User: The target is a response regulator from Nocardioides, possibly just one domain of it: MVNTLVVDDDVDVLEFVAALLGRAGHEVTTSVNGLEAFDLLLAEDFDLCVLDHELPGLTGLEIAGAFRESGKTTRFVLVSGLTRLKLEGAEPIHEFVRKPFDPDQFLKIVKELLAT

The starting binder is a nanobody: QVQLQESGGGLVQAGGSLRLSCAASGNISNVDFMGWYRQAPGKEREFVAGIIRGGYIIYADSVKGRFTISRDNAKNTVYLQMNSLKPEDTAVYYCAVVKRSEENPRRGEQYWGQGTQVTVSS

The predicted pose of the binder on its target:
Amino acid sequence: MVNTLVVDDDVDVLEFVAALLGRAGHEVTTSVNGLEAFDLLLAEDFDLCVLDHELPGLTGLEIAGAFRESGKTTRFVLVSGLTRLKLEGAEPIHEFVRKPFDPDQFLKIVKELLAT
Amino acid sequence: QVQLQESGGGLVQAGGSLRLSCAASGNISNVDFMGWYRQAPGKEREFVAGIIRGGYIIYADSVKGRFTISRDNAKNTVYLQMNSLKPEDTAVYYCAVVKRSEENPRRGEQYWGQGTQVTVSS
Repeated sequence: MVNTLVVDDDVDVLEFVAALLGRAGHEVTTSVNGLEAFDLLLAEDFDLCVLDHELPGLTGLEIAGAFRESGKTTRFVLVSGLTRLKLEGAEPIHEFVRKPFDPDQFLKIVKELLAT
Repeated sequence: QVQLQESGGGLVQAGGSLRLSCAASGNISNVDFMGWYRQAPGKEREFVAGIIRGGYIIYADSVKGRFTISRDNAKNTVYLQMNSLKPEDTAVYYCAVVKRSEENPRRGEQYWGQGTQVTVSS
């Protein structure tokens, strides 16, 4: 069972991604706030964290950066309307998915990431 | 398992400085986080600053540029240097530690100090 945190302040996107991953067999926890997500990541080792970059509190890159050298095995996927080339300091991110995204392609990216 | 001893709070004029200390003792292996939260009257506890395993430092937006967190590994002590204090910084400041659970290493166990009052007068 894949334990997954999904973080997006857009409730419609949050619910869509959570449902998509839930149907794919993930156990999904959700958050709309970067500081809450940070506390959740401290409280539990997730296998996957799917982050929007533009979050209230902490940005997705700040969250991923905080845990990069922490010894946690969590894989981070950034989901954003921005291109990867526009995101400064994106090296903590394991995968990048641009909004809007194809659900089947998203699931393929996640599955391949978790297989490594 | 972890005991946290805070010190350094007090009353200070706006624009002034205080330095908080938090000494950790007991079973302090496998610490993922040491840091500071605060709670003002009538408000929920909020994050201030922290140090993650591996040395990454993070600050809440409201304190960036004014507060500096540091750690003395030999003393297992974390410090919060608070400069340019404002009345809205008035709160009880809590030291917090998160360490991995020995029963379930995928979970964090959270430990809190008793809190130290910081009061900033105008």

Where does it sit?

Reply: On a largely helical face, where target L35, F38, L42, L58 and A66 offer hydrophobic surface and D39, D45, D47, E62 and K72 offer charge. Numbering is sequential along each chain, with no antibody scheme. All structures and outcomes here are computed predictions, not measurements.

User: Binder R53, in CDR2, rests against target S70. What does R53K do?

Reply: The mutant scores about level with the parent, meaning the best design so far, so the change is not kept. Lysine also rests on S70, and one long, positive side chain apparently substitutes for the other.

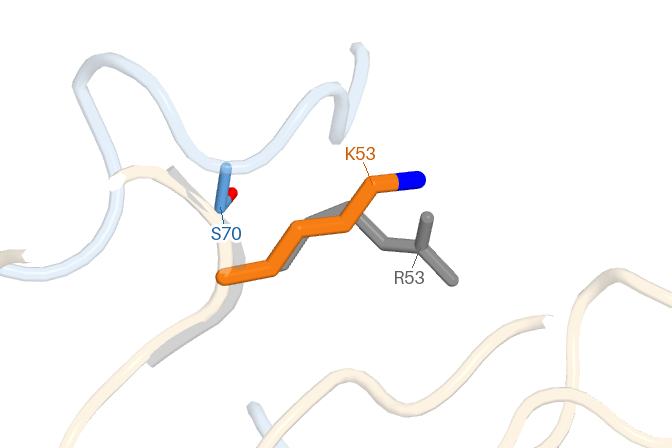
R53K beside target S70, with the old side chain gray, the new one orange and the target's residues blue. Each close-up shows one of several predicted models, with close polar atoms joined by dashes; the text goes by what most predictions agree on, which may be fewer bonds.

User: Binder R100, in CDR3, forms a salt bridge with target D45 but lies near the like-charged target K72. What about R100Y?

Reply: Predicted affinity falls sharply. Tyrosine packs against K72 and hydrogen-bonds to it, while binder Y37 and I52 gain packing on target D39 and S70, respectively. The salt bridge is gone, and losing a flexible positive group near this acidic surface may outweigh those gains.

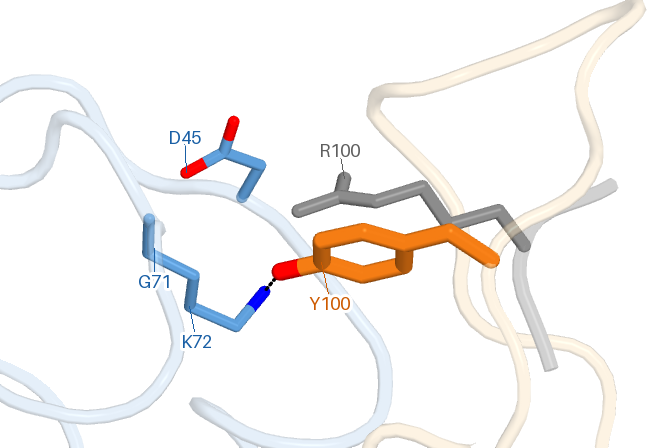
R100Y with target D45, G71 and K72.

User: And R53Y/G108Y? Binder R53 touches target S70, and G108 in CDR3 makes a backbone-to-backbone hydrogen bond with target A43.

Reply: This mutant scores far below the parent and cannot be placed reliably on the target. A ring may not fit where glycine lets the backbones meet, but either change could be responsible.

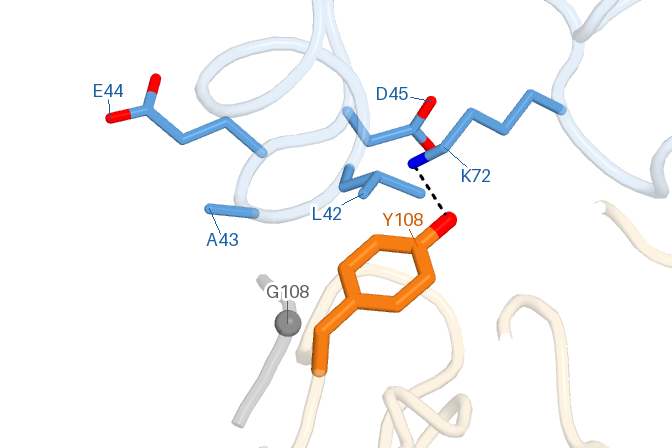
G108Y with target L42, A43, E44, D45 and K72.

User: Binder I58, in CDR2, contacts target F38 and L58. Binder R106, in CDR3, hydrogen-bonds to the backbone of target D45 and pairs with target D47. How does I58W/R106Y fare?

Reply: Predicted affinity falls steeply, and no dependable pose emerges. Tryptophan may crowd the hydrophobic patch, and tyrosine cannot make a salt bridge, though this pair doesn't separate the effects.

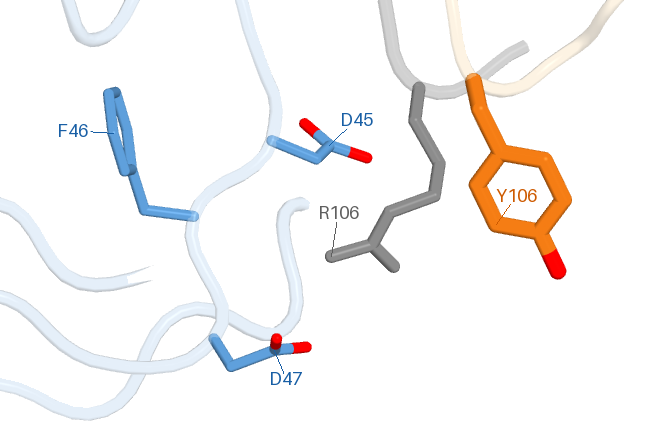
R106Y laid onto the parent's pose, with target D45, F46 and D47.

User: What happens with D32E, where the CDR1 aspartate forms a salt bridge with target K72?

Reply: Predicted affinity is essentially unchanged. Glutamate only grazes target S70 and K72, while binder R100 gains a hydrogen bond to the backbone of target L42. Either the bridge contributes little or the new bond compensates.

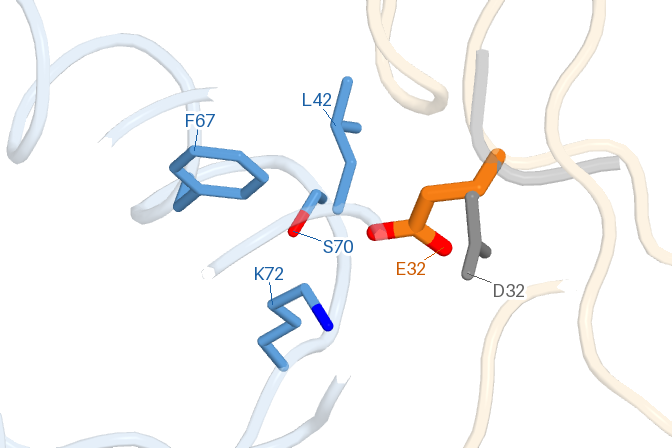
D32E with target L42, F67, S70 and K72.

User: Binder F33, also in CDR1, lies against target F38 and L42. What about F33R?

Reply: It scores far below the parent, and its position on the target is uncertain. Burying a charge against two hydrophobic side chains is probably costly, since they cannot replace the water arginine gives up.

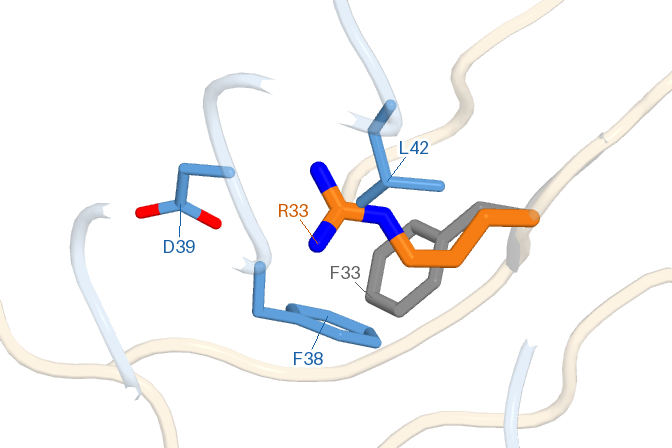
F33R laid onto the parent's pose, with target F38, D39 and L42.

User: What does I58L do at the contact with target F38 and L58?

Reply: The mutant ties with the parent, which is still the starting design. Leucine reaches both residues, suggesting that different branching is tolerated at this size.

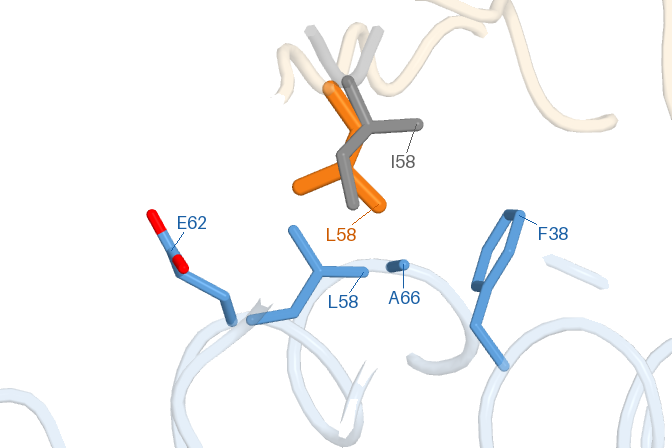
I58L with target F38, L58, E62 and A66.

User: Binder I52, in CDR2, sits on target F38 and A66. How does I52V do?

Reply: Predicted affinity rises, and this mutant becomes the parent. Valine keeps both contacts and adds target F67. Removing one carbon may let the loop settle more closely against the target, so a smaller residue can touch more.

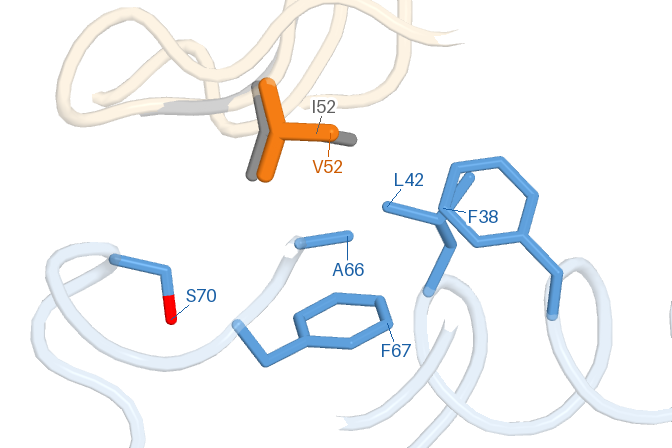
I52V with target F38, L42, A66, F67 and S70.

User: And F33L, replacing the ring that meets target F38 and L42?

Reply: It scores above the parent and is carried forward with I52V. Leucine keeps both contacts. In the framework, binder F47 picks up packing on target F38, and binder D61 meets target G57 with a backbone hydrogen bond. Binder V52 loses target F67, and binder R100 loses its bridge to target D45, so neither contact looks essential. A smaller hydrophobic residue may let the whole nanobody seat differently.

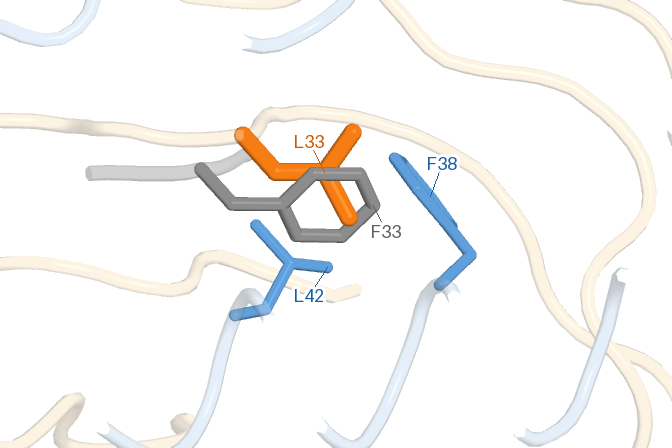
F33L with target F38 and L42.

User: Binder I58 now touches target F38, L58 and A66. What does I58V do?

Reply: Predicted affinity holds steady, and the parent stays. Valine retains only target L58, so the other contacts seem to add little at this position.

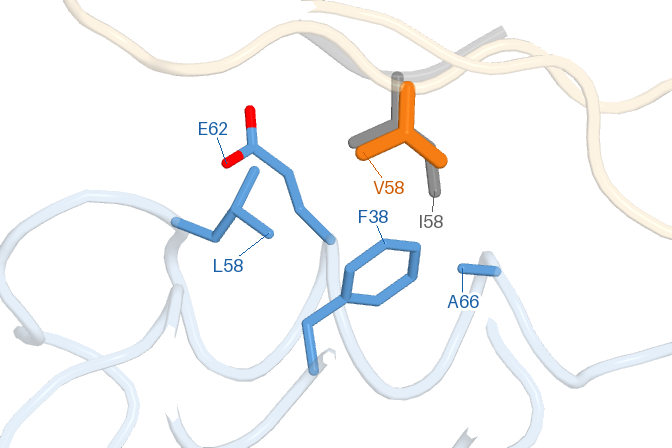
I58V with target F38, L58, E62 and A66.

User: Binder R106 still holds the backbone of target D45 and bridges to target D47. What about R106N?

Reply: It scores about the same and is not kept. Asparagine gives up the bridge but hydrogen-bonds to target D45, K72 and T73. Binder N104 also bonds to D45, and binder D32 pairs with K72, while binder L33 and R100 lose packing on target F38 and K72, respectively. One polar network appears to replace another of similar worth.

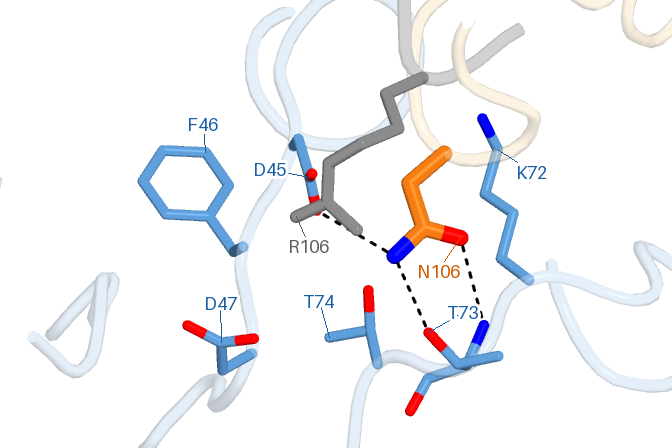
R106N with target D45, F46, D47, K72, T73 and T74.

User: How about I58V/Y59I? Binder I58 contacts target F38, L58 and A66, while its neighbor Y59 only brushes target L58.

Reply: Predicted affinity rises, and both changes enter the parent. Valine rests on target F38 and L58, and isoleucine still only brushes the latter. Since I58V alone is neutral, the gain points to Y59I, at least alongside valine. Its contacts don't explain why.

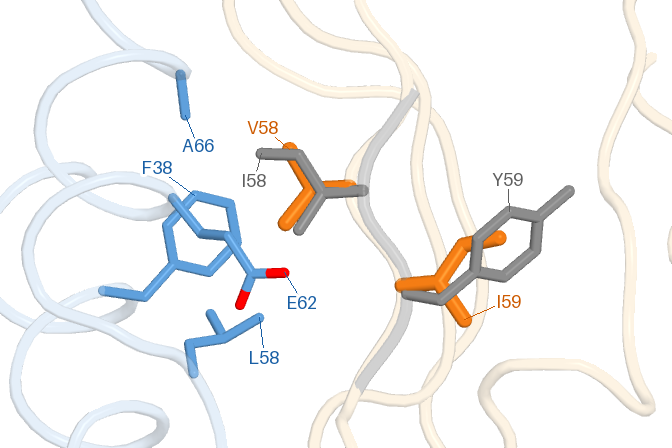
I58V/Y59I with target F38, L58, E62 and A66.

User: What does R53L do, with the arginine still lying against target S70?

Reply: The mutant scores far below the parent. Leucine only skims target E69, S70 and G71. Binder Y56 loses target R68, and binder R100 loses both its hydrogen bond to the S70 backbone and its packing on target K72. Given that lysine is tolerated, a long, positive residue may help hold this edge in place.

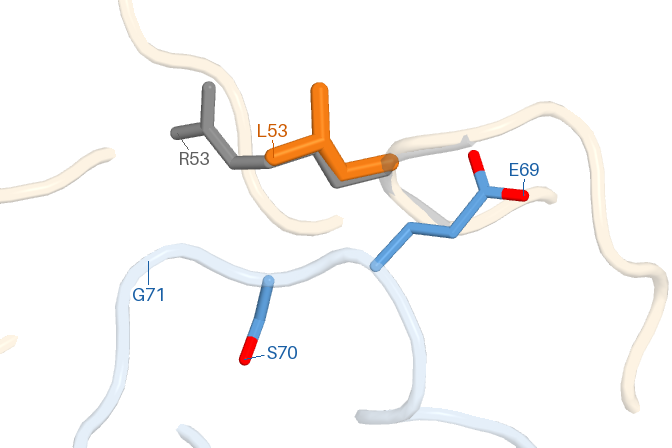
R53L with target E69, S70 and G71.

User: Binder V58 sits against target F38 and L58. What about V58F?

Reply: Predicted affinity falls a long way, with no trustworthy pose. Isoleucine, leucine and valine all fit here, whereas both mutants with an aromatic ring lose their pose, which suggests limited room.

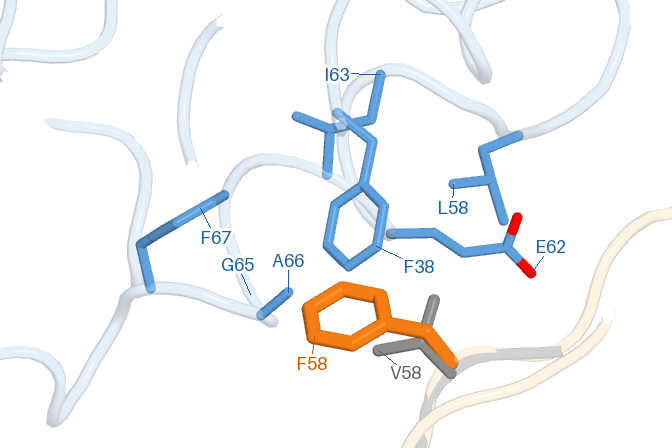
V58F laid onto the parent's pose, with target F38, L58, E62, A66 and their neighbors.

User: And G108S, where glycine's backbone bonds to that of target A43?

Reply: It scores on a par with the parent, so glycine stays. Serine packs against A43 without the backbone bond, perhaps a roughly even trade.

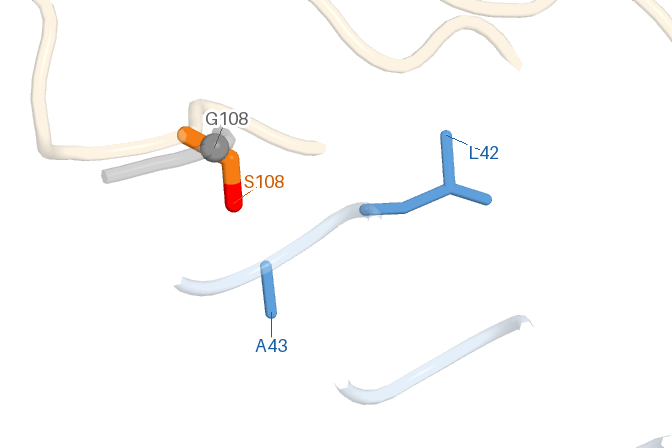
G108S with target L42 and A43.

User: Binder R53 contacts target S70, and binder I59 grazes target L58. How does R53L/I59V fare?

Reply: It scores below the parent. Leucine touches S70 and valine grazes L58, but binder L33, Y56 and R100 lose packing on target F38, R68 and K72, respectively. R53L is the likely cause, as it does more harm alone. I59V may soften the loss.

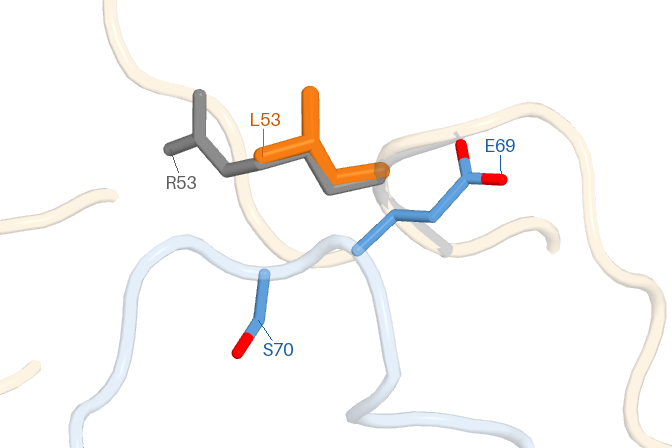
R53L with target E69 and S70.

User: Binder Y56 lies on target R68 and E69 and hydrogen-bonds to E69. Binder R100 bonds to the backbone of target S70 and leans on target K72. What about Y56F/R100S?

Reply: Predicted affinity falls. Phenylalanine keeps R68 but, lacking the hydroxyl, loses E69, and serine makes no lasting target contact. Either loss could matter, and removing the like charge near K72 apparently doesn't make up for them.

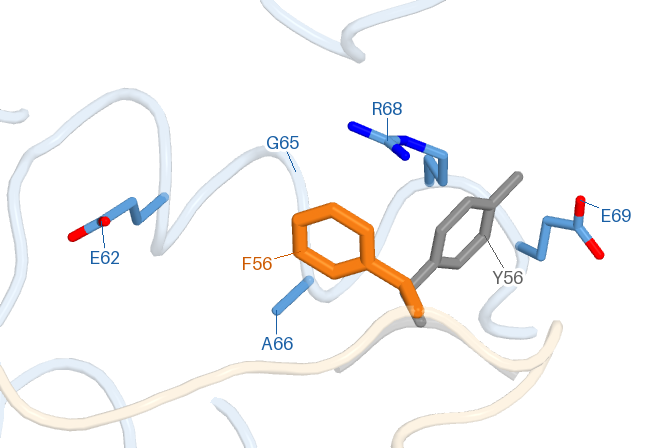
Y56F with target E62, G65, A66, R68 and E69.

User: Which design is best overall?

Reply: The one carrying F33L/I52V/I58V/Y59I, which scores far above the start and has a confidently predicted interface. Its sequence is: QVQLQESGGGLVQAGGSLRLSCAASGNISNVDLMGWYRQAPGKEREFVAGIVRGGYIVIADSVKGRFTISRDNAKNTVYLQMNSLKPEDTAVYYCAVVKRSEENPRRGEQYWGQGTQVTVSS

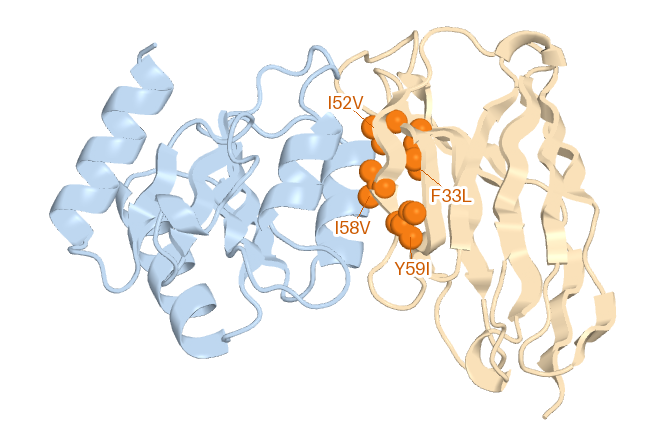
The whole final complex, with the target pale blue, the binder pale orange and the side chains that differ from the start as orange spheres.

User: What does this target want from a binder?

Reply: The predictions favor compact hydrophobic side chains around target F38. Binder L33, V52 and V58 all touch it and extend to target L42, A66 and L58, respectively, helped by binder F47 on target L35 and F38 and binder V98 on target L42. Isoleucine is favored at binder position 59 alongside V58, for reasons the contacts leave open.

Around that core, the favored design keeps polar partners: binder Y37 with target D39, Y56 with target E69, K64 with target E62, and R106 with target D45 and D47, though asparagine does about as well at 106. Binder D61 and G108 bond to the target's backbone at G57 and A43. Long, positive side chains are favored at binder positions 53 and 100, near target S70.

The predictions argue against arginine at binder position 33, an aromatic ring at 58, leucine at 53 and tyrosine at 100. Tyrosine at 53, 106 or 108, Y56F and R100S also appear in mutants that score below their parents, but only in pairs, so their individual costs remain uncertain.